A surface crowded with arginine and lysine poses a chemical problem: a binder must accommodate long, flexible, positively charged side chains that are already well served by water. This site on the ribonuclease P protein component from Chloroflexota set such residues around strands bearing a small hydrophobic patch. All structures and binding effects described here came from computation rather than experiment.

Target sequence: MKRKYRLSEKEQFQRVRREGRSWSNRLAVLCAQRNDLGHNRYGFAVSRRIGKAVVRNRVKRLLREAIRLRHDTIKPGWDLVFIARGPIRTATFQMVDDAVVELLQRASLLYKNEDTRTDTD

Starting binder: MARLDFSEFKERMQRLLERDFDNFHEKFRRIVRELARARGVEITEEDLKELEDEILNEWFRRNPDRFE

Each step applied substitutions to the baseline, the best binder so far.

## Step 1: E52A/N57A/D65V/F67A

Binder E52 formed a salt bridge with target R85, N57 hydrogen-bonded to target S22, D65 touched target Q14, and F67 contacted target R17, S47 and R49. Predicted binding was greatly reduced, and the baseline stayed. The variant could not be placed reliably, perhaps because several attachments were removed at once.

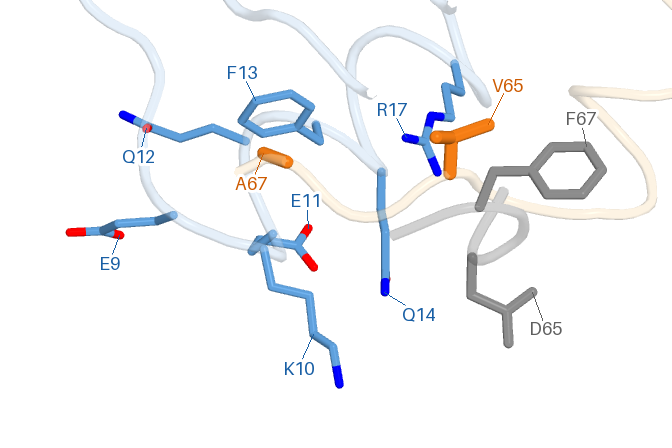
F67A and D65V are overlaid on the baseline pose near target K10, Q14 and R17, with old side chains gray, new ones orange and target residues blue. These views use one predicted model apiece and draw its polar contacts as dashes; a bond that most other predictions lack is treated as absent in the text.

## Step 2: D65I

Binder D65, in the C-terminal tail, rested against target Q14. Isoleucine scored far below the baseline. No dependable binding mode emerged, which suggested that a hydrophobic group was a poor replacement for a carboxylate in these polar, basic surroundings.

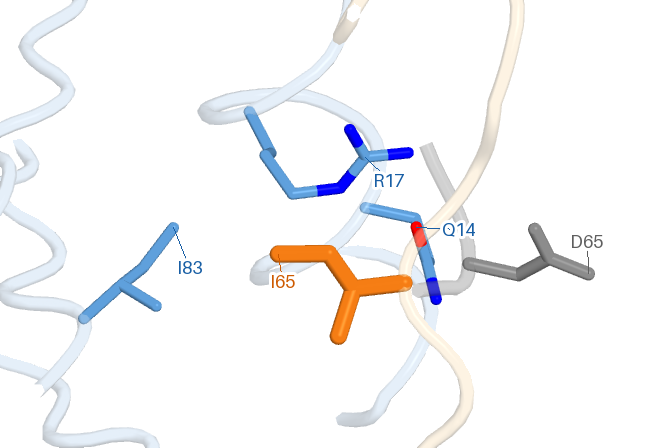
D65I is shown with target Q14, R17 and I83.

## Step 3: F24I/D53M/D65E/R66I

Binder D53 lay against target W23, hydrogen-bonded to S24 and paired with R106. F24 grazed target R85, D65 touched target Q14, and the R66 backbone bonded to target R17. The modelled interaction got much weaker, leaving the pose uncertain. Methionine could not reproduce aspartate's polar bonds, a plausible cause that was not isolated.

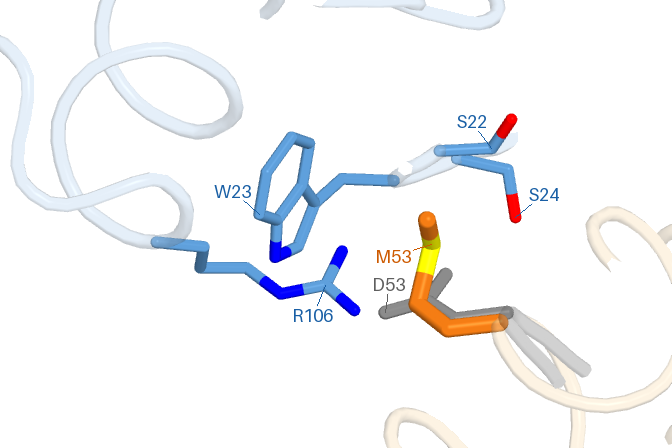
D53M is overlaid on the baseline pose beside target W23, S24 and R106.

## Step 4: R61E/R66Y

Binder R61 only brushed target R17 and R18, while R66 bonded to target R17 through its backbone. The pair was predicted to weaken binding sharply. Removing positive charge might have seemed helpful here, and no trustworthy pose was available to explain the loss.

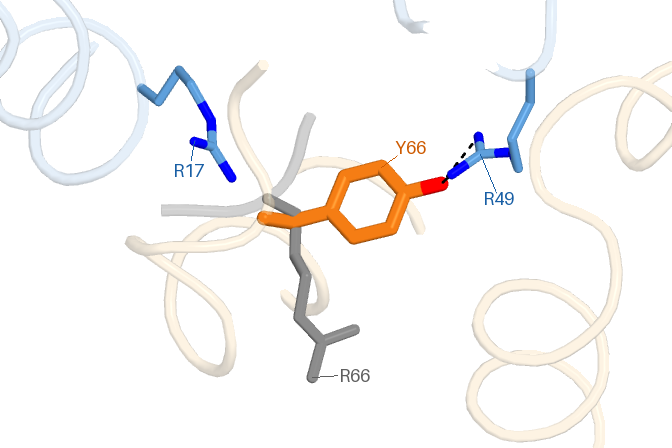
R66Y is shown with target R17 and R49.

## Step 5: F24W/E52K/R61L/E68I

Binder E52 paired with target R85, and E68 with target K10 while also bonding to Q14; F24 and R61 made marginal contact. The variant scored far below the baseline. Its placement was unresolved, possibly because it lost salt bridges and introduced lysine opposite an arginine.

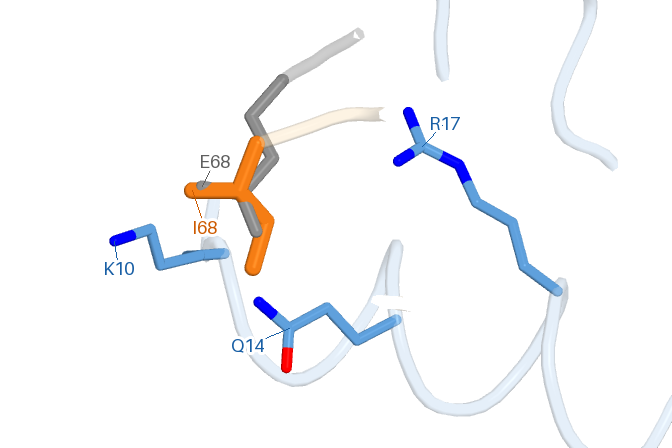
E68I is overlaid on the baseline pose near target K10, Q14 and R17.

## Step 6: F60L/E68Q

Binder F60, on the third helix, pressed against target R17, V29, C31 and I83, while E68 engaged target K10 and Q14. Predicted binding improved, and this became the baseline.

L60 touched the patch only lightly, and Q68 lay against target K10 without its former polar bonds. However, binder L56 now reached target V29, and the N57 backbone bonded to target S22. The smaller leucine may have let the helix settle, though neither substitution was tested alone.

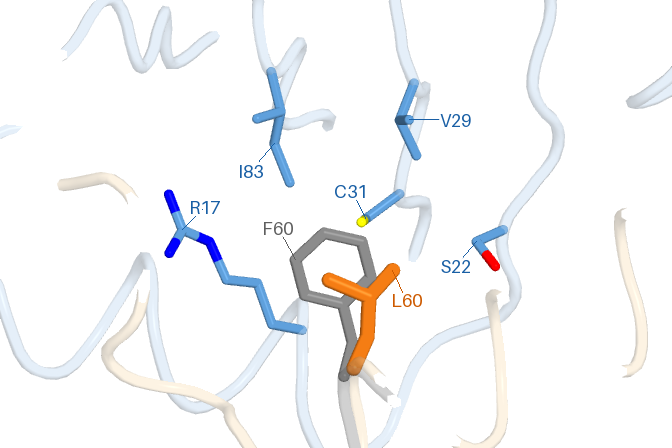
F60L is shown with target R17, V29, C31 and I83.

## Step 7: E26D/N57Q/F67L/Q68D

Binder E26 paired with target R26, N57 bonded to target S22, F67 contacted target R17 and R49, and Q68 touched target K10. The modelled interaction got stronger, and all four substitutions were carried forward.

D26 kept its salt bridge, and Q57 bonded only to the backbone of target S22. L67 met target I83, while D68 paired with target R17, which lost its bond to binder R66. The tail may have found a better hydrophobic and charge match, but the credit could not be divided.

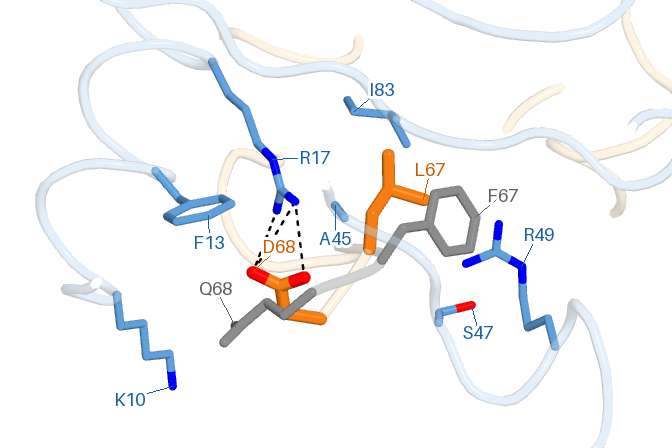
F67L and Q68D are shown with target K10, R17, R49 and I83.

## Step 8: L56V

Binder L56 sat against target V29. Valine scored above the baseline and was adopted. It kept that contact, while binder E52, L60 and D68 gained packing against target S24, I83 and K10, respectively. Although D53 lost its bond to the target S24 side chain, the shorter residue probably allowed a snugger fit.

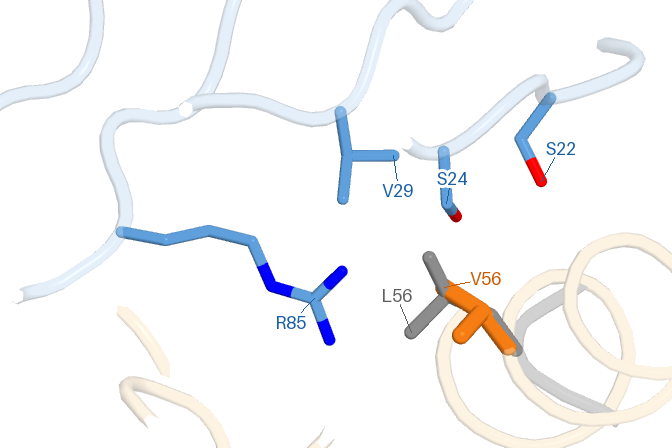
L56V is shown with target S22, S24, V29 and R85.

## Step 9: F21W/F24Q/L60Y/L67E

Binder F21 covered target V29, I83 and R85, with F24 skimming that arginine. L60 met target R17 and, like L67, target I83. Predicted binding fell steeply, and no reliable complex was obtained. Larger rings and a new charge may have disrupted packing around the hydrophobic patch.

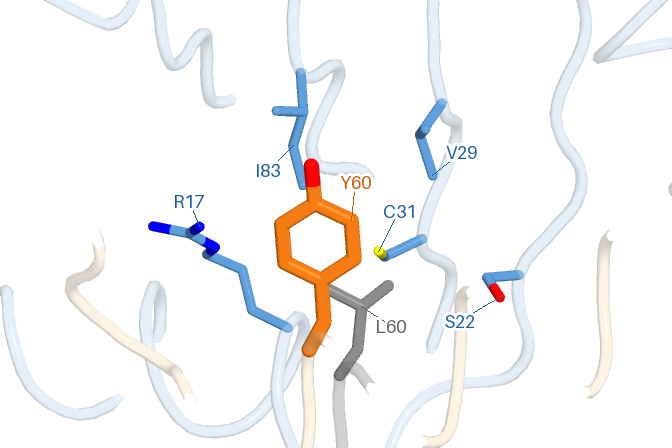
L60Y is shown with target R17, V29, C31 and I83.

## Step 10: R61Q/P64R

Binder R61 lay at the fringe of target R17 and R18, and P64 nestled against target Q14 and R18. The modelled interaction got weaker. Q61 reached target R18, but R64 approached target K10, and binder D65 and D68 lost contacts. Repulsion between like charges, or loss of proline's rigidity, may have unsettled the tail.

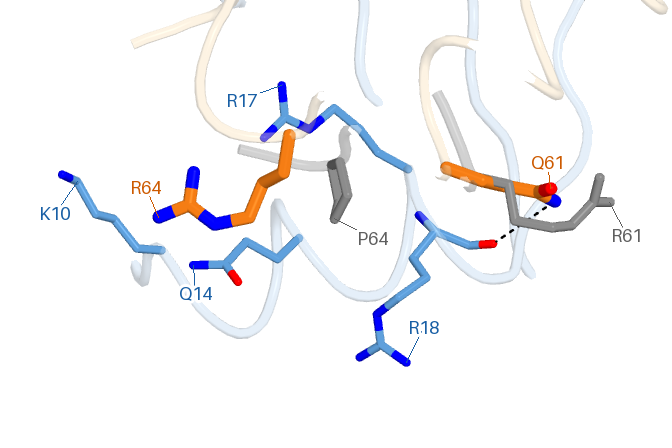
P64R and R61Q are shown with target K10, Q14, R17 and R18.

## Step 11: F21D/L60I

Binder F21 lay across target V29, I83 and R85, and L60 against target R17 and I83. The variant scored far below the baseline.

D21 paired with target R85 and bonded to G86, while I60 kept its neighbors and added target V29. However, the aromatic packing disappeared, and binder D22 lost its bonds to target G86. The new salt bridge apparently could not compensate, although isoleucine may also have contributed.

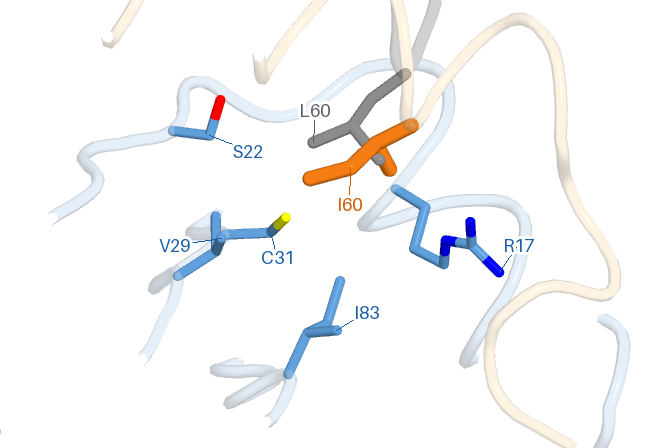
L60I is shown with target R17, V29 and I83.

## Step 12: V56T

Binder V56 touched target V29. With threonine, predicted binding was essentially unchanged, so valine stayed. T56 preserved the contact, though binder D22 drew away from target R85. The two residues' similar shapes suggested that size mattered more here than strict hydrophobicity.

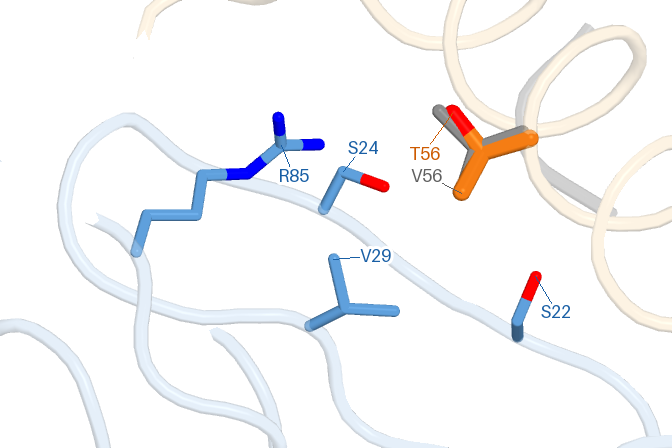
V56T is shown with target S22, S24 and V29.

## Step 13: L17A/F21V/D53P/L67V

Binder L17 scarcely reached target R85, F21 and L67 shared target I83, and D53 engaged target W23, S24 and R106. These substitutions were predicted to weaken binding greatly, and the pose became indeterminate. Proline may have distorted the third helix while the smaller side chains reduced packing.

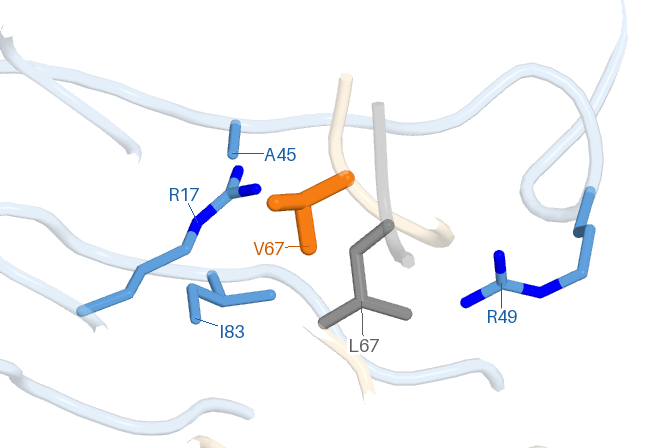
L67V is overlaid on the baseline pose near target R17, R49 and I83.

## Step 14: L17F/N23Y

Binder L17 and N23 made glancing contact with target R85 and P87, respectively. The modelled interaction got much weaker. F17 remained peripheral and Y23 leaned on target P87, but binder D22 and P64 each lost a backbone bond, and L60 left target I83. Added bulk at the edge may have shifted the whole binder.

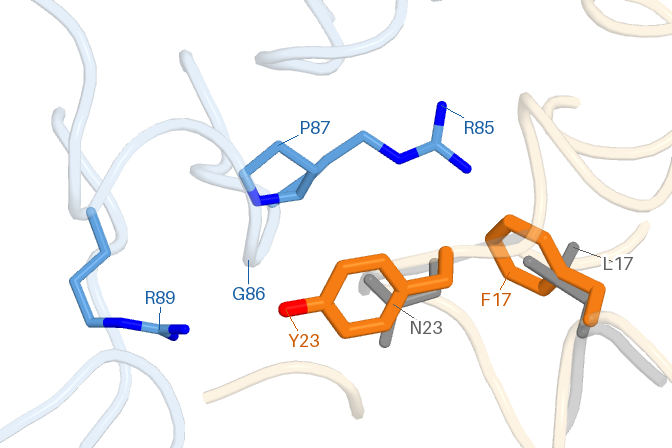
N23Y and L17F are shown with target R85, G86 and P87.

## Step 15: L60E/P64L

Binder L60 rested on target R17 and I83, while P64 touched target Q14 and R18 and bonded through its backbone to R17. Predicted binding was severely reduced, with no credible pose. A charge beside the hydrophobic patch and a looser tail were both possible causes.

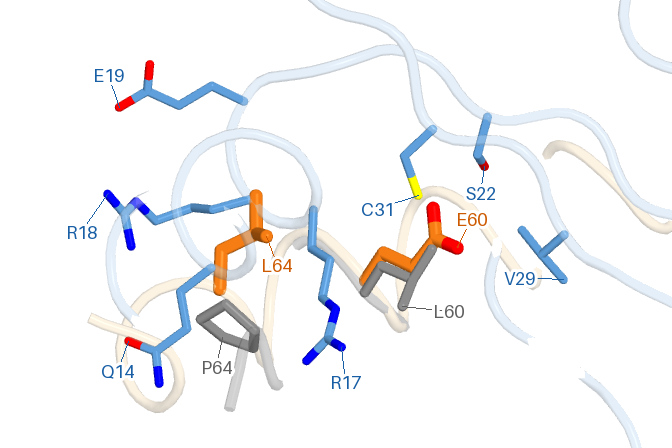
L60E and P64L are overlaid on the baseline pose near target Q14, R17, R18 and V29.

## Step 16: E52Y

Binder E52 touched target S24 and formed a salt bridge with target R85. Tyrosine scored far below the baseline. It contacted both residues and hydrogen-bonded to the arginine, while binder D68 left target K10. A neutral hydrogen bond seemed a poor substitute for the charge pair.

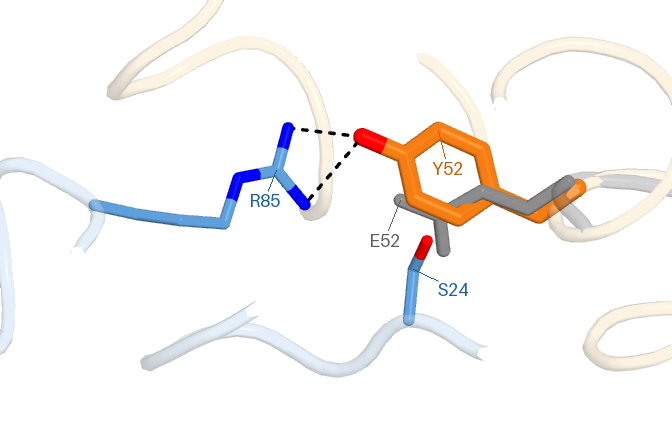
E52Y is shown with target S24 and R85.

## What the predictions favored

The best design came from step 8. It carried E26D/L56V/N57Q/F60L/F67L/E68D, had a confidently modelled interface, and was predicted to bind far better than the start.

Final binder: MARLDFSEFKERMQRLLERDFDNFHDKFRRIVRELARARGVEITEEDLKELEDEIVQEWLRRNPDRLD

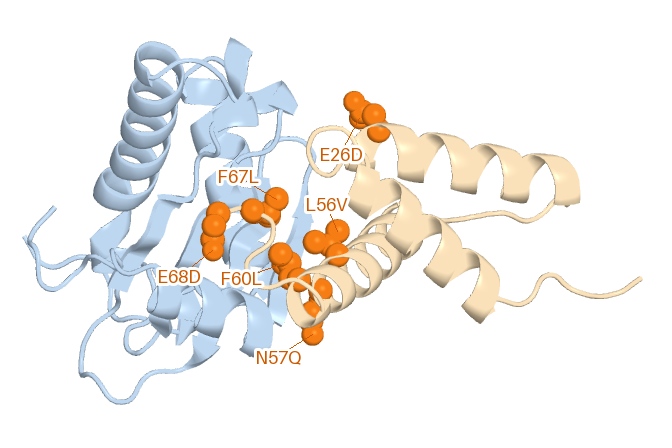
The final complex is shown with the target pale blue, the binder pale orange and side chains that differ from the start as orange spheres.

The predictions favored a closely fitted hydrophobic center over target V29 and I83: phenylalanine at binder position 21, leucines at 60 and 67, and a small branched residue at 56. Around it, binder acids D22, D26, E52, D53 and D68 paired with target R49, R26, R85, R106 and R17, respectively, while K49 met target E102. Binder D22 and Q57 bonded to the target backbone, and P64 and D65 held the tail against target Q14.

The clearest evidence came from single substitutions, which favored keeping E52 and D65 and using valine or threonine at 56. Combined substitutions argued more tentatively against charges in the hydrophobic center, a positive residue near target K10, proline within the third helix, and bulky rings at binder positions 17 and 23.